The binder covers one face of an anti-sigma factor antagonist from Streptosporangiaceae, where a strand near the N-terminus runs beside a helix bearing both acidic and hydrophobic side chains. The binder is a nanobody, and both chains are numbered sequentially, without an antibody numbering scheme. All structures and binding effects here are computed estimates that no experiment has tested.

Target sequence: MMLRIQITPSDGGISMAVRGDLDMEGSGELRVCVSEALQTYRPGHIDLELSGVAFIDCSGCRTLLWVQRRMRGRGGTATVVRPSSLVLRLLRLLEFDHELTIRSTSEDTTSVSLEAKPGLN

Starting nanobody: EVQLVESGGGVVQPGGSLRLSCAASGFTFSRTAMYWYRQAAGIERELIASIFDPENIYYVKSVKGRFTISRDNSENTMYLQMNSLRAEDTGLYYCAKIIRRDGIVNYWGSGAPNYWGQGTLVTVSS

Co-folded model of the target and the binder:
Amino acid sequence: MMLRIQITPSDGGISMAVRGDLDMEGSGELRVCVSEALQTYRPGHIDLELSGVAFIDCSGCRTLLWVQRRMRGRGGTATVVRPSSLVLRLLRLLEFDHELTIRSTSEDTTSVSLEAKPGLN
Amino acid sequence: EVQLVESGGGVVQPGGSLRLSCAASGFTFSRTAMYWYRQAAGIERELIASIFDPENIYYVKSVKGRFTISRDNSENTMYLQMNSLRAEDTGLYYCAKIIRRDGIVNYWGSGAPNYWGQGTLVTVSS
């Protein structure tokens, strides 16, 4: 299934709402979209809003890390917002939840962020 | 003014090759993701490939391995090398880009880009 990606301005950056499957194909679509969005909006922060992501695999999870690392390299930040229980479970299985900043709601008070593991970087 | 001009379409036999070009002007090409779409008779335009830079390229499953998207930022031109062409590849091929505006921007398959070229016709027939 083709991804749908909706970009809206947010406080200090952009929100990217993703709908569809984050598999190898969807990961490619996301990377093209993120790459252009960074040039277009020059955001200090990206919220990757994943409530519409029905399926994710290892390629998708690695792409979330790619976004965060890309933002970090530019002096910015990224947050995974509203991942489904399935998405969150795979992120934890891969131990990517230790590097990613994750927020279960749209409010900051529910964000989960752990120190990144050295071997993932 | 944004302008996108496709060229390189034609008639080829199955298994043949064509190279499409999209000449772009009126915007900062090197900072813009570019898209190839195609449209067969009776079907909505479908995204087939996109590129931001050589490390960030996307292909739909039906063309992956047969088509190669590329760009030359010094010439403001995007290319689509089409090999191993099949009858189902017949259609109008469009290059596209998304309009940057304040507010919501949608990136998705058939509906995302806001600027289109006039298209170049590719016919694959025996």

Each mutant is compared with the parent sequence, the best design so far, and its edits are carried forward only if it improves on that parent.

## Mutant 1: position 107

Problem: Binder Y107, in CDR3, pairs its backbone with target I5, rests against I5, I7 and C33, and hydrogen-bonds to E36. You need a binder at least as good as the parent sequence. Does Y to N at position 107 clear that bar?

Solution: No, it is predicted to fall short. Asparagine only grazes target R4 and I5. Binder G103 gains a hydrogen bond to target Y41, but this apparently cannot replace the lost packing and bonds.

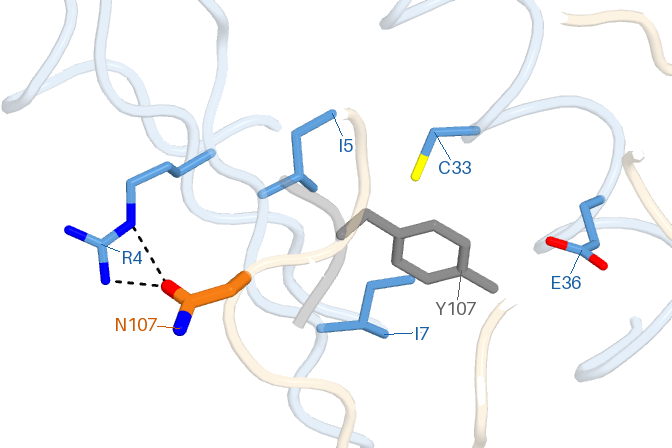
Y to N at position 107 near target I5, I7, C33 and E36, with the old side chain gray, the new one orange and target residues blue. The close-ups each come from a single predicted structure, whose polar contacts are dashed; some don't hold up in repeat predictions, and the text doesn't count them.

## Mutant 2: position 50

Problem: Binder S50, in CDR2, just brushes target V32. What happens to affinity with S to A at position 50?

Solution: Predicted affinity holds steady. Alanine settles against target V32, which suggests that the serine hydroxyl is dispensable.

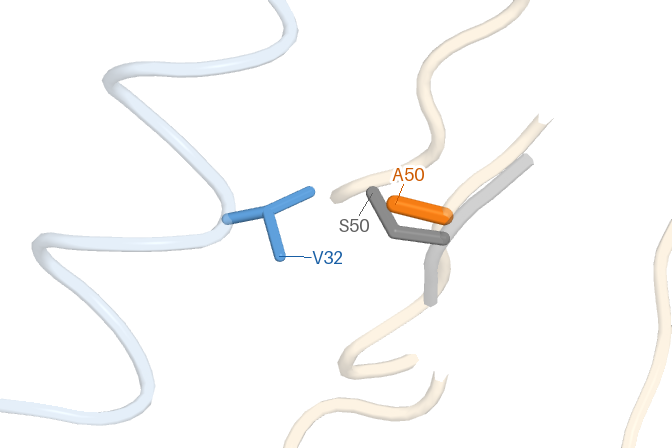
S to A at position 50, beside target V32.

## Mutant 3: position 100

Problem: Binder R100, in CDR3, lightly touches target T40. Would R to K at position 100 tighten or loosen the grip?

Solution: Neither, according to the prediction. Lysine forms a salt bridge with target E36 and a hydrogen bond to T40. Binder R31 loses its packing against target Q39, perhaps offsetting these gains.

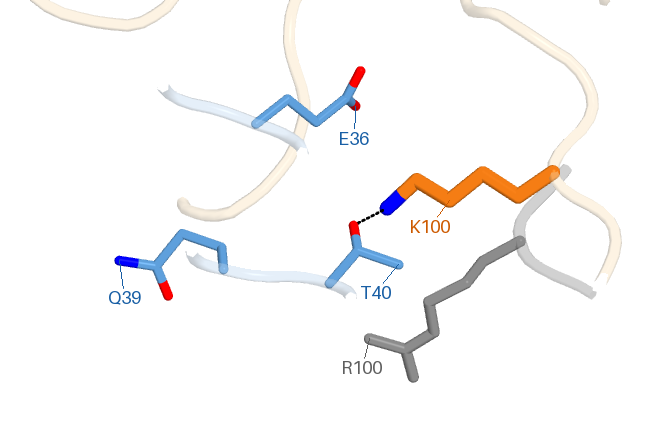
R to K at position 100, with target E36, Q39 and T40.

## Mutant 4: positions 52 and 107

Problem: Binder F52, in CDR2, lies across target S35, E36 and Q39, while binder Y107 bridges the strand and helix. Do F to T at position 52 and Y to F at position 107 make the binder stickier?

Solution: No, it is predicted to be far less sticky. No reliable bound arrangement emerges. One edit removes a ring from the helix face and the other removes a hydroxyl suited to bonding target E36, so either or both could be responsible.

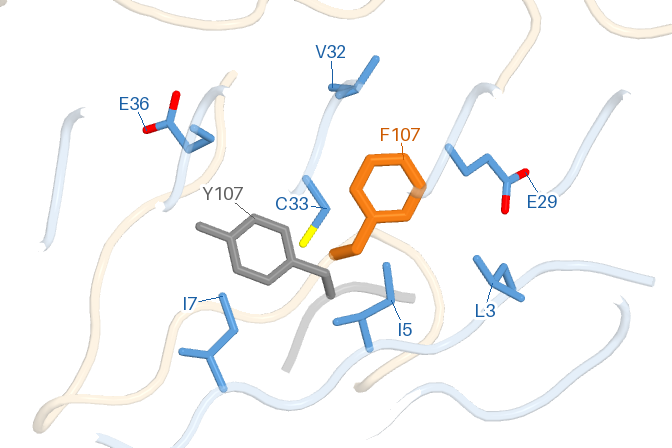
Y to F at position 107, with target residues including I5, I7, C33 and E36.

## Mutant 5: positions 100 and 108

Problem: In CDR3, binder R100 skims target T40 and binder W108 leans on target R4. With R to P at position 100 and W to Y at position 108, does the binder hold on any differently?

Solution: Not really; the modelled hold is much as before. Proline packs against target T40, while tyrosine only grazes L3, I5, E29 and V32. Binder T32 and K97 gain polar contacts with target E36, so gains and losses may balance.

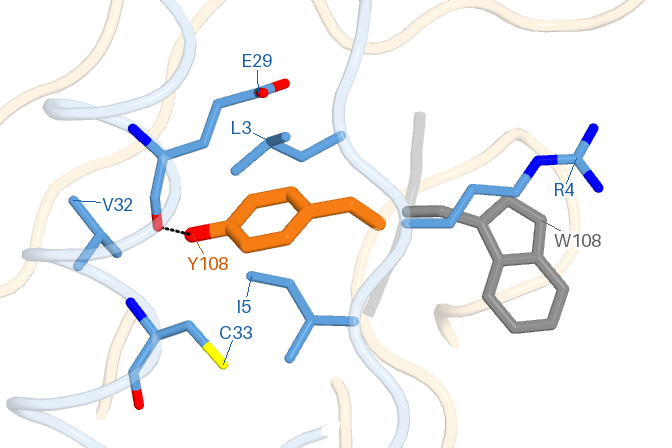
W to Y at position 108, with target L3, R4, I5, E29, V32 and C33.

## Mutant 6: position 58

Problem: Binder Y58, in CDR2, covers target E25, G28 and E29 and hydrogen-bonds to E29. Does Y to H at position 58 bring about stronger binding?

Solution: No; predicted binding roughly matches the parent sequence. Histidine covers the same residues without the hydrogen bond, suggesting that ring packing matters more here.

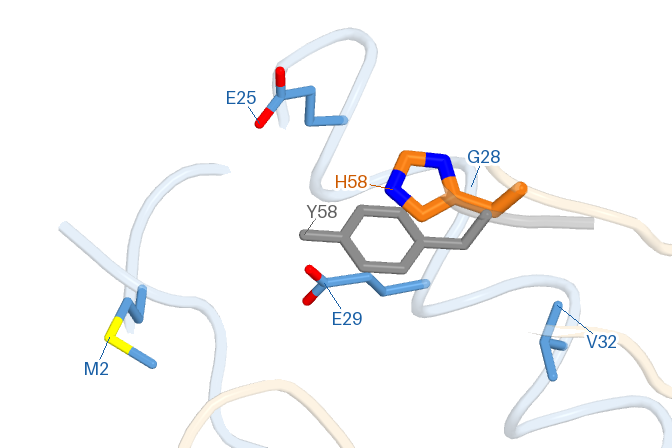
Y to H at position 58, near target E25, G28 and E29.

## Mutant 7: position 33

Problem: Binder A33, in CDR1, sits against target E36 and hydrogen-bonds to it through its backbone. Is a mutant with A to R at position 33 at least as good as the parent sequence?

Solution: No, it is predicted to fall far short, and it cannot be placed reliably on the target. Although arginine's charge complements glutamate, there is probably no room for its long side chain.

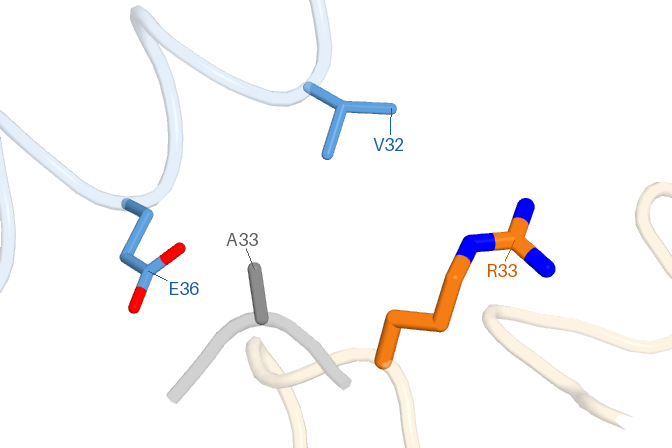
A to R at position 33, with target V32 and E36.

## Mutant 8: position 50

Problem: Binder S50 makes only glancing contact with target V32. What happens to affinity when S to Y at position 50 is introduced?

Solution: Predicted affinity falls sharply, and the bound position becomes uncertain. Since alanine is tolerated here, the likely trouble is tyrosine's bulk.

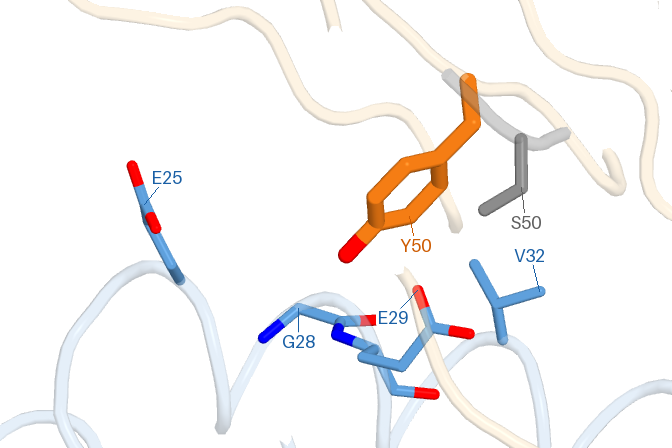
S to Y at position 50, with target E25, G28, E29 and V32.

## Mutant 9: position 51

Problem: Binder I51, in CDR2, scarcely reaches target V32. Would I to L at position 51 tighten or loosen the grip?

Solution: Loosen it, by the computed estimate. Leucine makes the same faint contact, so the contacts do not explain the loss.

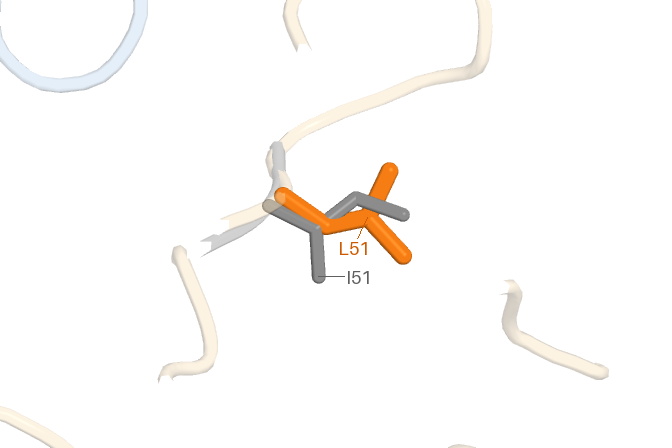
I to L at position 51, with no target residue close enough to draw.

## Mutant 10: position 103

Problem: Binder G103, in CDR3, skims target I7, T8 and P9. Does G to V at position 103 make the binder stickier?

Solution: No, it is expected to be much less sticky. Valine presses on target T8 and P9, but binder V105 and Y107 lose their backbone bonds to target I7 and I5. The branched side chain probably pushes the loop out of its strand pairing.

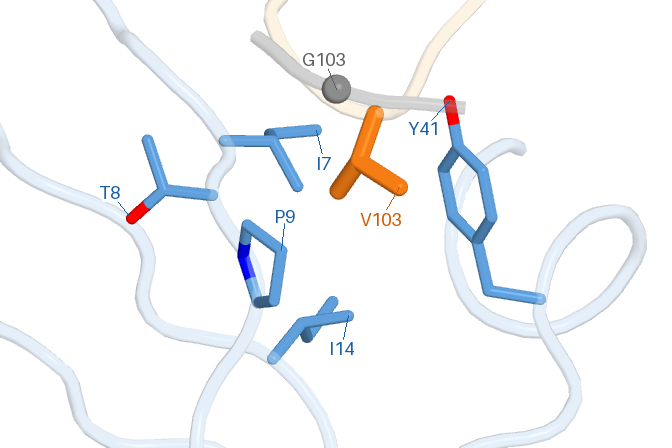
G to V at position 103, near target I7, T8 and P9.

## Mutant 11: positions 52 and 104

Problem: Binder F52 rests on target S35, E36 and Q39, and binder I104, in CDR3, on target Q6 and T8. If we swap in F to K at position 52 and I to L at position 104, does the hold change?

Solution: Yes, the predicted hold is far weaker, with no dependable model of the complex. Both mutants lacking F52 fare badly, hinting that its ring matters, but neither isolates that edit.

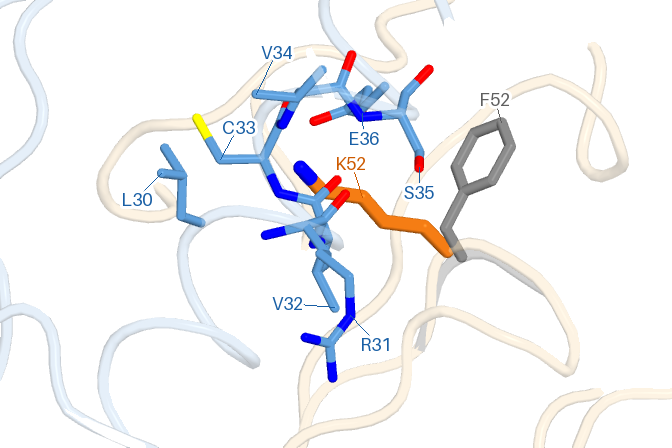
F to K at position 52, with the mutant laid onto the parent's pose near target V32, S35 and E36.

## Mutant 12: position 101

Problem: Binder R101, in CDR3, has no consistent contact with the target. Does R to T at position 101 give stronger binding than the parent sequence?

Solution: Yes, stronger binding is predicted, and this mutant becomes the parent sequence. Threonine has no consistent target contact either, which leaves the gain unexplained.

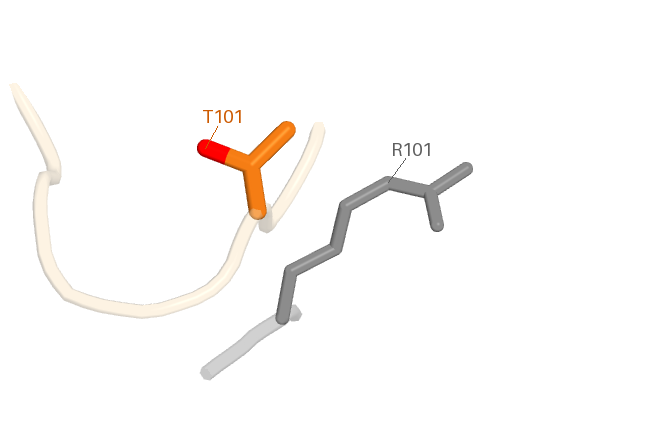
R to T at position 101, with no target residue near enough to show.

## Mutant 13: position 32

Problem: Binder T32, in CDR1, grazes target E36. You need to at least match the new parent sequence. Does T to S at position 32 clear that bar?

Solution: No, its predicted binding falls short. Serine also grazes target E36, and contacts appear elsewhere, including a salt bridge from binder K97 to target E36. These do not account for the decline; threonine's methyl group may help shape the loop.

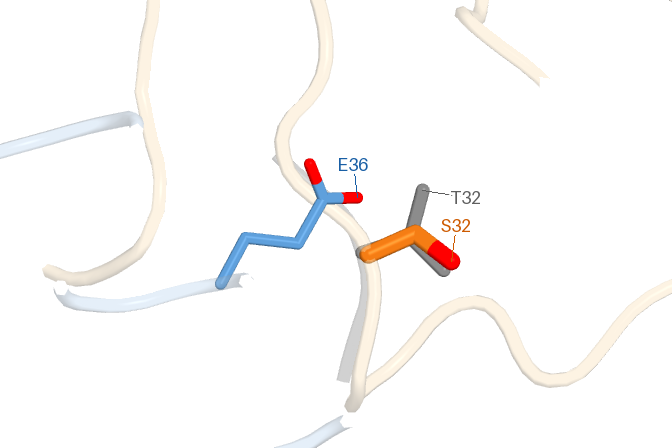
T to S at position 32, beside target E36.

## Mutant 14: positions 32 and 33

Problem: Binder T32 brushes target E36, while binder A33 packs against it and bonds to it. What happens to affinity with T to R at position 32 and A to H at position 33?

Solution: Computed affinity falls steeply, and no trustworthy complex emerges. Crowding near target E36 is plausible, as with arginine at position 33, though the two edits cannot be separated.

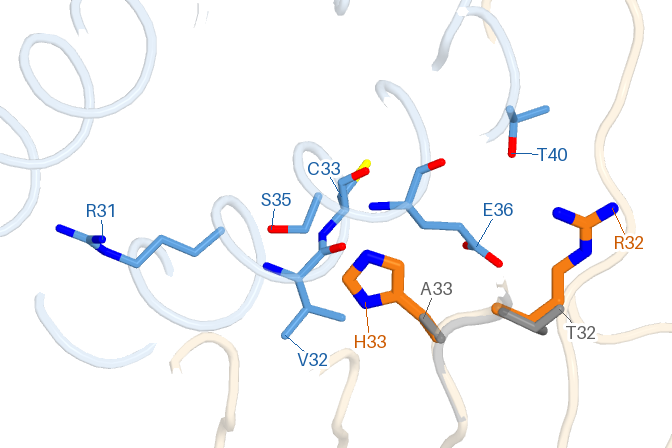
T to R at position 32 and A to H at position 33, laid onto the parent's pose near target V32, S35, E36 and T40.

## Mutant 15: positions 56 and 108

Problem: Binder N56, in CDR2, touches and hydrogen-bonds to target S35. In this parent, binder W108 only brushes target L3. Would N to S at position 56 with W to Y at position 108 tighten or loosen the grip?

Solution: Tighten it, in the prediction, and both edits join the parent sequence. Serine keeps the bond to target S35, adds one to the backbone of target R31, and nestles against target R31 and V32. Tyrosine skims target M2 and L3, and binder D53 gains a salt bridge with target R70. The shorter serine may let CDR2 sit closer, but neither edit can be credited alone.

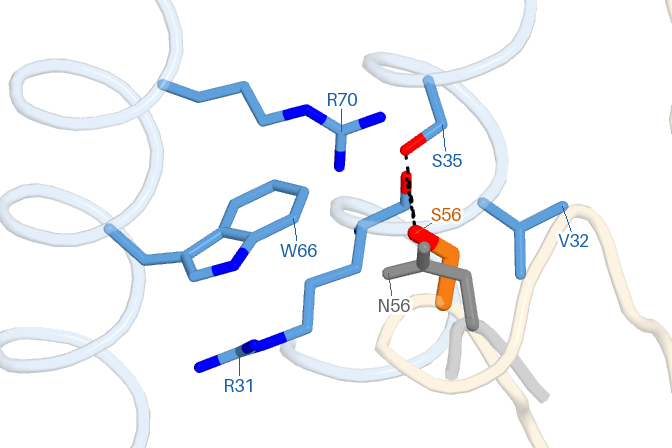
N to S at position 56, with target R31, V32, S35, W66 and R70.

## Mutant 16: position 100

Problem: Binder R100 now lies against target E36 and T40 and forms a salt bridge with E36. Does R to M at position 100 make the binder stickier?

Solution: Yes, it is predicted to be stickier, and the edit is kept. Methionine gives up the salt bridge but packs against target E36, T40 and Y41. Binder T101 and N106 gain hydrogen bonds to target Y41 and Q6, respectively. A long, uncharged side chain may suit this patch better than lysine or compact proline, though those were tried in an earlier parent.

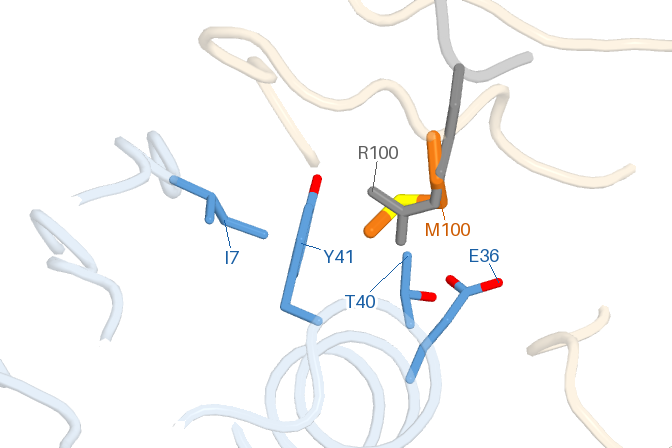
R to M at position 100, with target I7, E36, T40 and Y41.

## Mutant 17: position 108

Problem: Binder Y108 now rests on target M2, I5 and E29 and hydrogen-bonds to the E29 backbone. With Y to F at position 108, does the binder hold on any differently?

Solution: Not really; the predicted hold is about the same, so tyrosine stays. Phenylalanine contacts target M2, E29 and C33, and the backbone bond with target I7 passes from binder V105 to G103. The loop seems able to adjust to losing the hydroxyl.

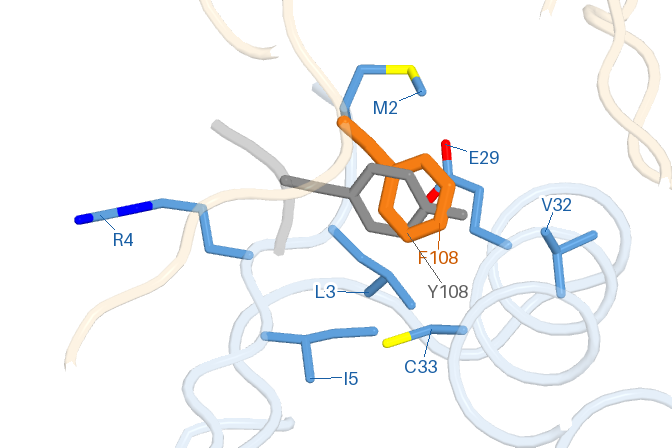
Y to F at position 108, near target M2, I5, E29 and C33.

## The resulting design

The best design is mutant 16, which is predicted to bind far better than the starting nanobody. It carries N to S at position 56, R to M at position 100, R to T at position 101 and W to Y at position 108.

Final sequence: EVQLVESGGGVVQPGGSLRLSCAASGFTFSRTAMYWYRQAAGIERELIASIFDPESIYYVKSVKGRFTISRDNSENTMYLQMNSLRAEDTGLYYCAKIIMTDGIVNYYGSGAPNYWGQGTLVTVSS

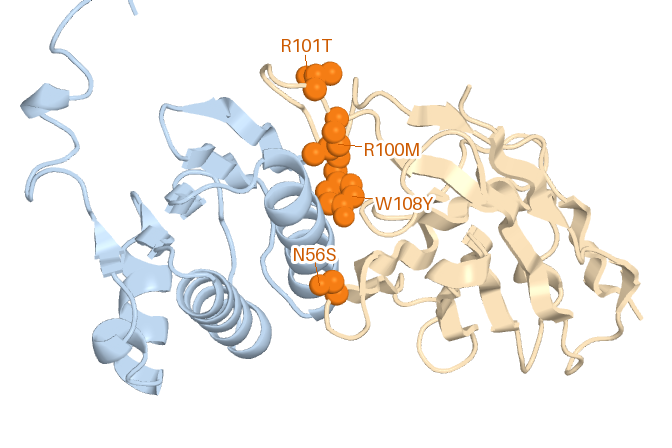
The final complex, with the target pale blue, the binder pale orange and side chains that differ from the start as orange spheres.

## What this target wants

Along the target strand, the predictions favor backbone pairing from binder V105 and Y107 to target I7 and I5, with the tyrosine also reaching the helix at C33 and E36. Nearby, they favor methionine at binder position 100, against target T40 and Y41, and threonine over arginine at position 101.

Along the helix, they favor small side chains at binder positions 33 and 50, facing target E36 and V32, and probably phenylalanine at 52. Serine at 56 is favored in combination with tyrosine at 108. Binder positions 58 and 108 each accept more than one kind of aromatic ring.

The predictions argue against bulk at binder positions 33 and 50, valine in place of G103, and asparagine in place of Y107. Even conservative edits to binder T32 and I51 lower predicted binding, although both residues hardly touch the target.